# A minibinder at the surface of type-4 uracil-DNA glycosylase

The target was type-4 uracil-DNA glycosylase.

Target sequence: MDKKEKLEQLEKLAKNCKACPLWRKRKNVVFGEGNISSKIMIIGLGPGKEEDKQGRPFVGKAGKFLNDLLSYAGLKREEIYITNIVKCIPPNNMPTKEEIKTCTSLFLDKQIEIINPKIILCLGNIAKDYIFEKFGIENKPMNKVHGKVFRVKGKIIIPLHHPATALYRPDKKDILIQDWKNLKSQLMWWLK

Starting binder sequence: MRLEELAKSDPDAQRELFELAQRDPEARRAFLRLFRESDDFRDRMYEYASIGFERQLQEILRSQ

The two are predicted to dock like this:
Amino acid sequence: MDKKEKLEQLEKLAKNCKACPLWRKRKNVVFGEGNISSKIMIIGLGPGKEEDKQGRPFVGKAGKFLNDLLSYAGLKREEIYITNIVKCIPPNNMPTKEEIKTCTSLFLDKQIEIINPKIILCLGNIAKDYIFEKFGIENKPMNKVHGKVFRVKGKIIIPLHHPATALYRPDKKDILIQDWKNLKSQLMWWLK
Amino acid sequence: MRLEELAKSDPDAQRELFELAQRDPEARRAFLRLFRESDDFRDRMYEYASIGFERQLQEILRSQ
Repeated sequence: MDKKEKLEQLEKLAKNCKACPLWRKRKNVVFGEGNISSKIMIIGLGPGKEEDKQGRPFVGKAGKFLNDLLSYAGLKREEIYITNIVKCIPPNNMPTKEEIKTCTSLFLDKQIEIINPKIILCLGNIAKDYIFEKFGIENKPMNKVHGKVFRVKGKIIIPLHHPATALYRPDKKDILIQDWKNLKSQLMWWLK
Repeated sequence: MRLEELAKSDPDAQRELFELAQRDPEARRAFLRLFRESDDFRDRMYEYASIGFERQLQEILRSQ
């Protein structure tokens, strides 16, 4: 079964998933979207209100800023694959550790295996925490590791501040923009 | 406070502290202390705001 067929089957399972409590208030499952053959995968935390409404990742305010950040790195949204740690909007609460574990084991881990990206960009602390643990990288606060390059198991893993950080913390906006500008030359080197 | 200490690194404790801070003054003081003093906690709370509890966070921040 080819990559497209595997992902289509996985997405069908996700759209009907009731394995954790988050399904109860979602309007749409936000599985992920983009180029399934991409060497670059972006992993955020989860859907917000606009993402839940549209069934697409990163389409609200933080997502619009992500499009700007992508342009700084010389990337277009359609060239990469974008997804989240959890596929369903947490209602008025943060997802629990168990909700995260359930959703990642059912979907994200398989998306990573099937898409097999060379480069994983972790947007925010929750994505960093999960991916660092998955790949055996010593976890540290984001302010110690943002923009740094971790080479593990044939992959390149780069933690970055979540785009929503810029919306609430202007001091982090310039840091995030610089991190994404630095990615442009690094991506050119790694994708040769 | 045990919850405050756990909330420095444990997502379930962070969630519990956030919920309590909306209605309990002692929990709110603990939340605001962590928010003021920990860059990591601030980053995590702003990240969570992007997925559905921006209003609740802003109400806590304005309550001081």

All structures and effects on binding described here were computed rather than measured.

## The middle of the binder's helix 4

In the first round, predicted binding after mutating the binder's Glu47 to Tyr was much weaker. The glutamate had rested against the target's Leu45, Gly124, Asn125 and His162 and formed a hydrogen bond with the backbone of Asn125. Backbone NH groups are good partners for a carboxylate, so the mutation may have removed an anchor. The variant could not be placed reliably on the target, leaving its contacts unknown.

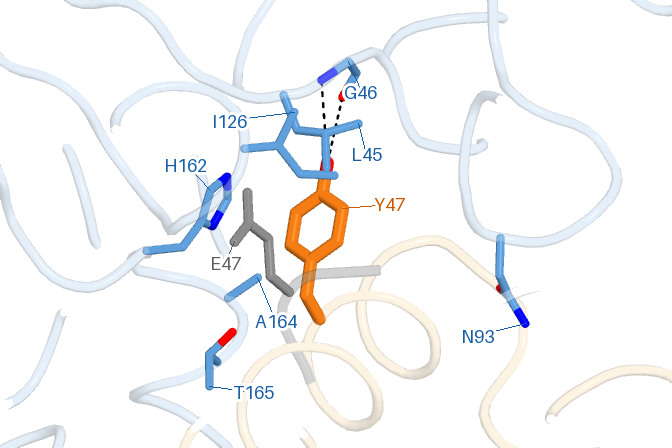
Glu47 to Tyr near the target's Leu45, Ile126 and His162, with the old side chain gray, the new one orange and target residues blue. Only one of the repeated predictions is pictured each time, with dashes for its possible hydrogen bonds; the description keeps to bonds found in a majority of the models.

When Glu47 was changed to Arg instead, the binder was expected to bind far worse. Again no dependable pose emerged. Arginine's side chain donates hydrogen bonds and carries the opposite charge, making it an unlikely substitute for a carboxylate beside the target's Asn125.

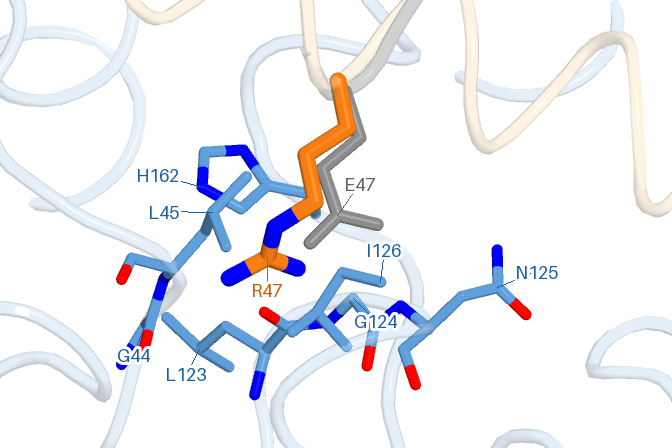
Glu47 to Arg, laid onto the earlier design's pose, near the target's Gly124, Asn125 and His162.

## Helix 2 and the start of helix 4

Mutating Glu19 to Gln, in the binder's helix 2, left modelled binding essentially where it was. The amide kept the hydrogen bond to the target's Asn93, though it no longer packed against that residue. The charge seemed dispensable here, and the starting sequence remained the working design.

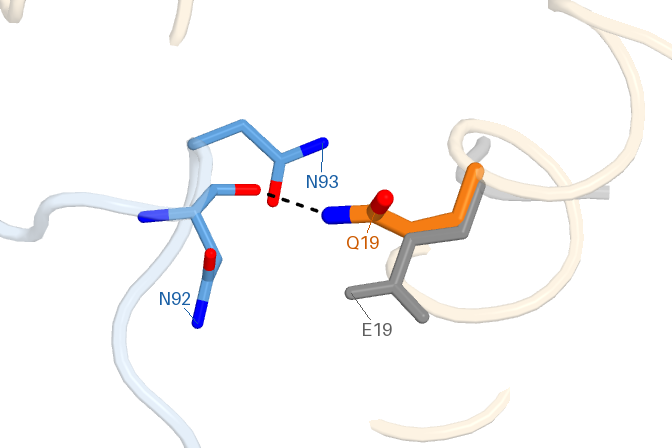
Glu19 to Gln beside the target's Asn92 and Asn93.

Predicted binding after mutating Asp40 to Tyr, early in the binder's helix 4, was weaker. Aspartate had touched the target's Pro141, whereas tyrosine lay against Asn125 and hydrogen-bonded to Asp129. These new contacts may not have made up for losing a negative charge near a basic part of the target.

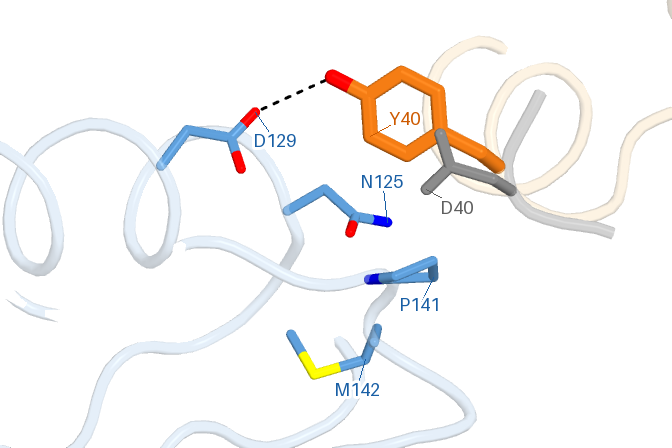
Asp40 to Tyr among the target's Asn125, Asp129, Pro141 and Met142.

## Helices 5 and 2

With Glu59 changed to Arg in helix 5, the binder was predicted to bind better, and this variant became the working design. Neither side chain made lasting contact with the target. Elsewhere, the binder's Phe53 gained packing against the target's Pro90, while its Glu19 lost touch with the target's Asn93. These shifts did not clearly explain the gain, which may have been indirect.

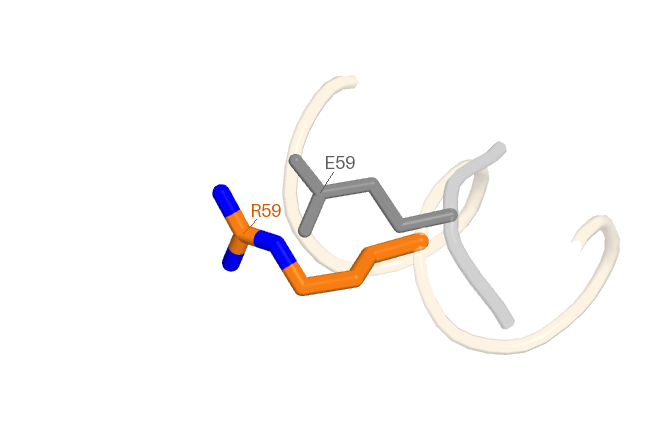
Glu59 to Arg, with no target residue close enough to be drawn.

Mutating Gln14 to Arg, in helix 2, pushed computed binding downward. This position also stayed clear of the target with either side chain. However, the neighboring Arg15 lost its contacts with the target's Asn93, so the added charge may have unsettled that part of the interface.

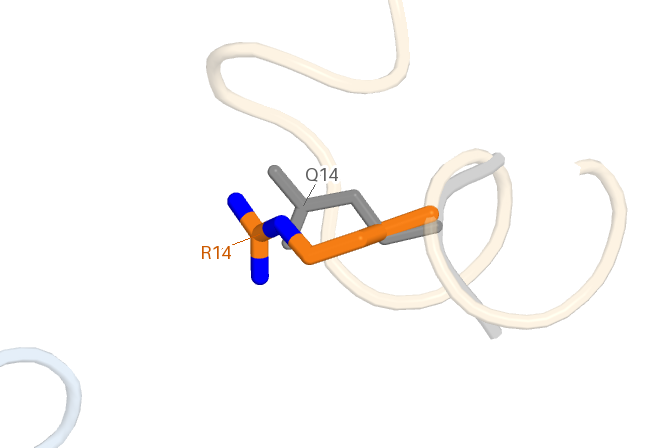
Gln14 to Arg, with no target residue near enough to be shown.

Modelled binding after mutating the binder's Phe53 to Tyr was weaker. From helix 5, phenylalanine had covered the target's Pro90, Asn92, Asn93 and Met94 loop. Tyrosine formed a hydrogen bond with the Asn92 backbone but left Pro90 and Met94, apparently a poor trade of nonpolar contact for a polar one.

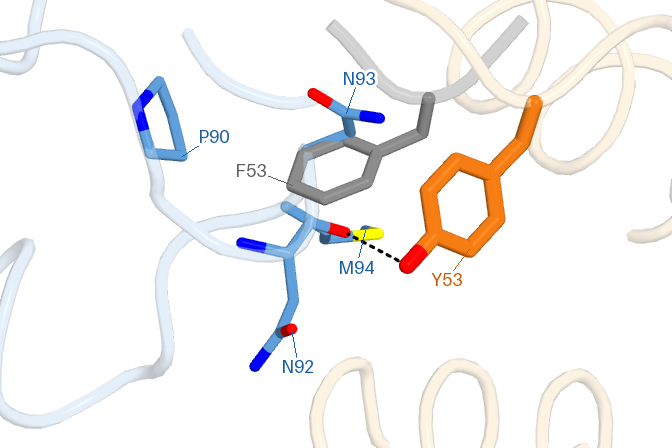
Phe53 to Tyr against the target's Pro90, Asn92, Asn93 and Met94.

When Arg15 in helix 2 was changed to Trp, the binder was expected to bind much worse. Arginine had stretched along the target's Asn93, Met94 and Thr96, hydrogen-bonding to the Met94 backbone, while its own backbone bonded to Asn93. Tryptophan retained only packing against Met94. The rigid ring probably could not reproduce arginine's combination of reach and hydrogen bonding.

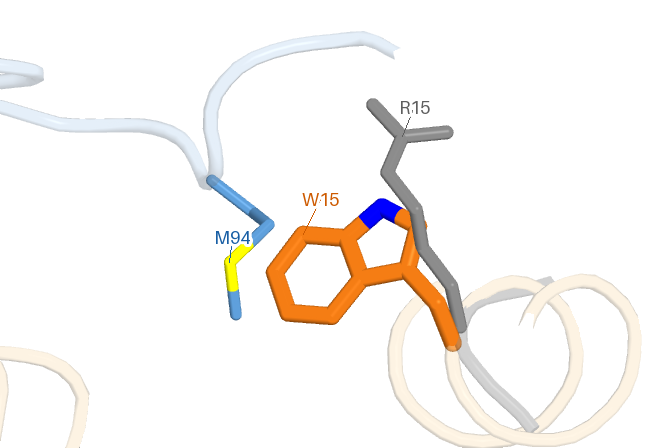
Arg15 to Trp beside the target's Met94, with the old binder laid onto the new pose.

## The faces of helices 4 and 5

Mutating the binder's Glu47 to Leu drove predicted binding sharply downward. In the working design, glutamate hydrogen-bonded to both the backbone and the side chain of the target's Asn125. Leucine touched only the target's Leu45 and His162. Because leucine is fairly close to glutamate in size, the result pointed to the lost polar interactions more than to crowding.

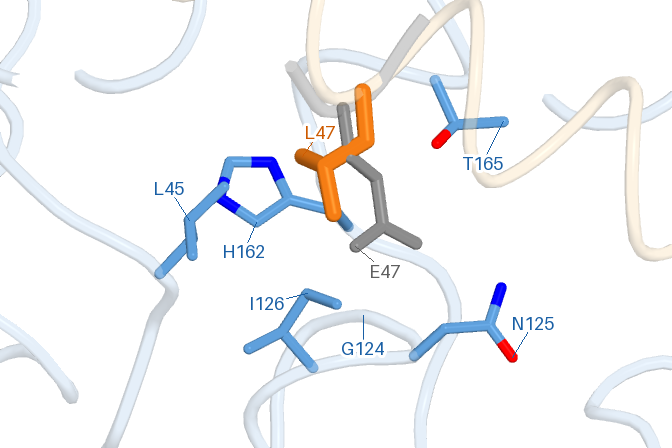
Glu47 to Leu near the target's Leu45, Asn125 and His162.

Computed binding after mutating the binder's Phe53 to Asn was weaker. Like tyrosine, asparagine bonded to the backbone of the target's Asn92 and gave up Pro90 and Met94. Side chains of very different sizes had made the same exchange, suggesting that a polar group was unsuited to this position.

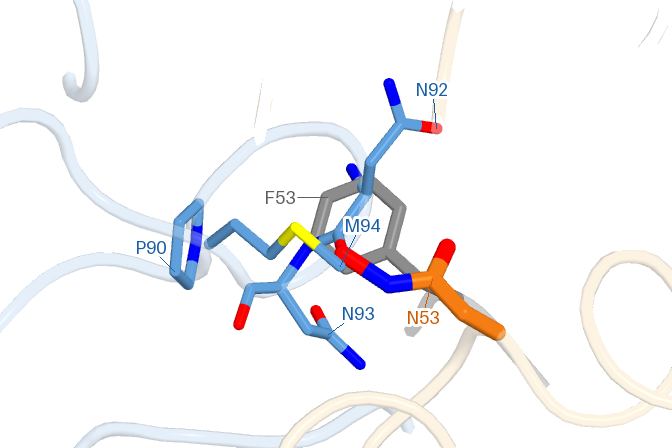
Phe53 to Asn beside the target's Asn92, Asn93 and Met94.

With Tyr48 changed to Glu in helix 4, the binder was predicted to bind far worse. The ring had lain against a hydrophobic patch formed by the target's Leu45, Met94, Pro95 and Ile126, of which glutamate reached only Met94. Lost packing and a charge placed against a nonpolar surface were both likely costs.

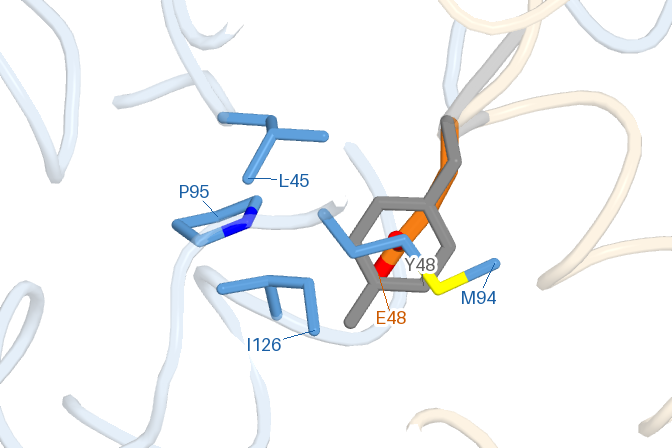
Tyr48 to Glu at the target's Leu45, Met94, Pro95 and Ile126.

Mutating the binder's Asp40 to Asn pushed modelled binding steeply downward. Aspartate had only grazed the target's Asn125, Pro141 and Met142, and asparagine packed against Pro141, so local contacts did not account for the drop. The binder's distant contacts with the target's Lys97 also rearranged. Both replacements at position 40 removed a negative charge, which may have mattered at longer range.

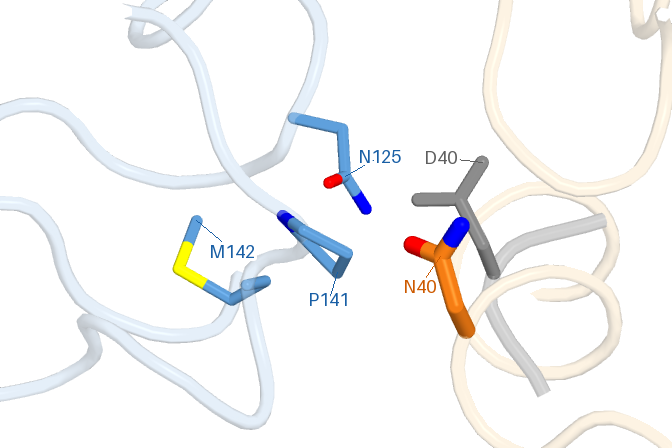
Asp40 to Asn near the target's Asn125, Pro141 and Met142.

Predicted binding after mutating the binder's Phe53 to Trp was much weaker. Tryptophan kept the target's Asn92, Asn93 and Met94 but lost Pro90, and the binder's nearby Ile51 came away from the target's Gly46 and Pro47. The larger ring may have pried this part of the interface apart.

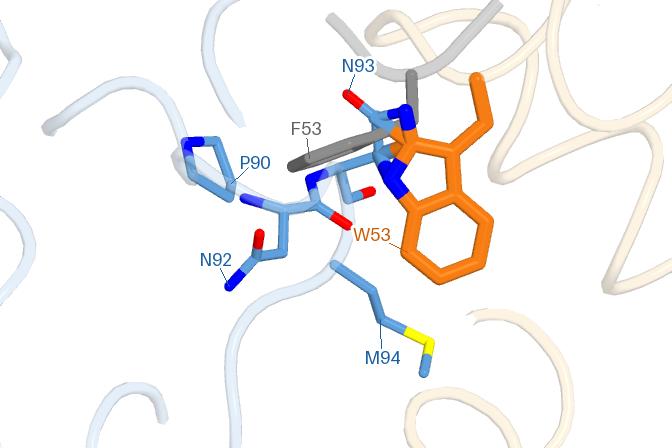
Phe53 to Trp against the target's Pro90, Asn92, Asn93 and Met94.

When Phe53 was changed to Leu, the binder was expected to bind better, and the mutation joined Arg59 in the working design. Leucine touched only the target's Asn93 and Met94, with no contacts changing elsewhere. Contact with Pro90 therefore seemed unnecessary at this position. A compact, nonpolar side chain plausibly kept the useful Met94 packing while fitting more easily than a ring.

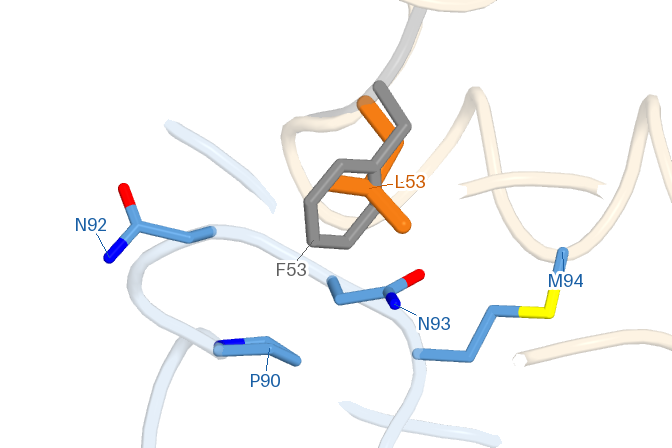
Phe53 to Leu alongside the target's Asn93 and Met94.

Mutating Glu47 to Tyr, this time in the updated working design, sent computed binding far downward. The ring lay against the target's Leu45, His162 and Ala164, without glutamate's hydrogen bonds to Asn125, and the binder's Tyr48 lost contact with the target's Ile126. As with leucine, packing did not appear to replace the carboxylate's interactions.

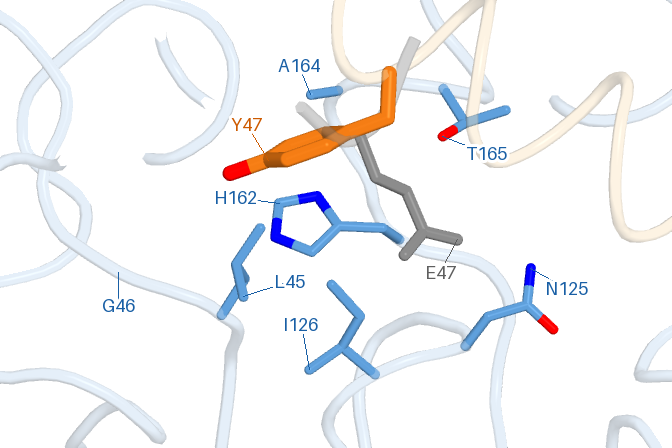
Glu47 to Tyr near the target's Leu45, Asn125, His162 and Ala164.

## The start of helix 2

Modelled binding after mutating the binder's Pro11 to Asp was about the same. Both residues packed against the target's Lys97. Aspartate formed no salt bridge with it and came close to the like-charged Asp129 of the target, which may have offset any attraction. The working design kept its proline.

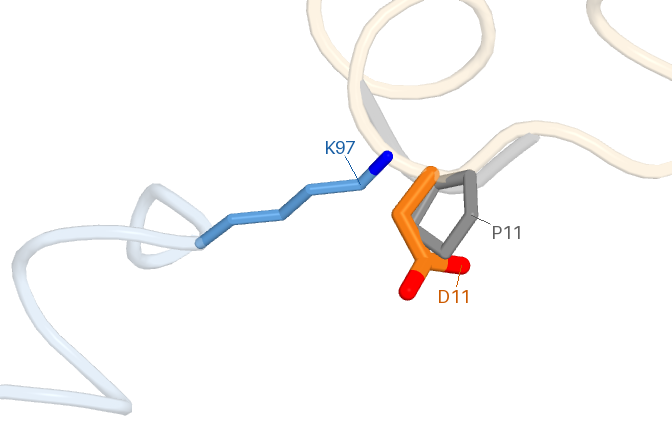
Pro11 to Asp beside the target's Lys97.

## The interface as a whole

The best design carried Glu59 to Arg and Phe53 to Leu. It was predicted to bind far better than the starting design, and its interface was modelled with confidence.

Final binder sequence: MRLEELAKSDPDAQRELFELAQRDPEARRAFLRLFRESDDFRDRMYEYASIGLERQLQRILRSQ

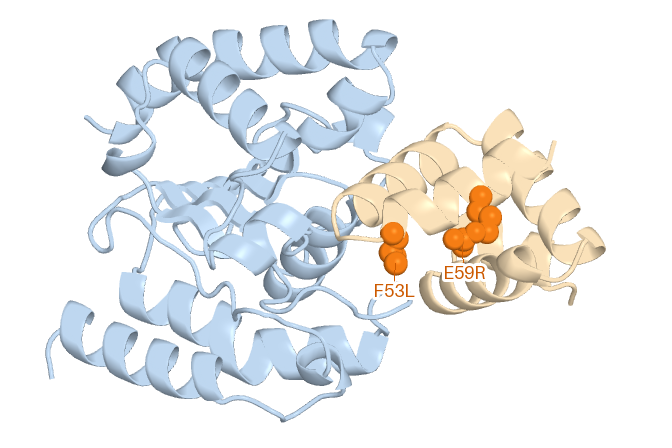
The whole final complex, with the target pale blue, the binder pale orange and the side chains that differ from the start as orange spheres.

The predictions favored a binder with a carboxylate at position 47 to hydrogen-bond with the target's Asn125, and a large ring at 48 to cover the target's Leu45, Met94, Pro95 and Ile126. Around the target's Asn93 and Met94, they favored a long hydrogen-bond donor at binder position 15 and a compact hydrophobic residue at 53. Aspartate was preferred at 40 and arginine at 59, although neither preference was explained by direct contacts. Binder positions 11 and 19 tolerated the mutations tried.

Salt bridges also persisted in the model, though their contribution was never tested: the binder's Asp39 and Asp43 paired with the target's Arg169 and Lys172, its Arg44 with the target's Asp129, and its Asp10 with the target's Lys97.

The predictions argued against replacing the binder's Glu47 or Arg15 with bulk, neutralizing Asp40, putting a negative charge at 48 or arginine at 14, and placing polar or oversized side chains at 53.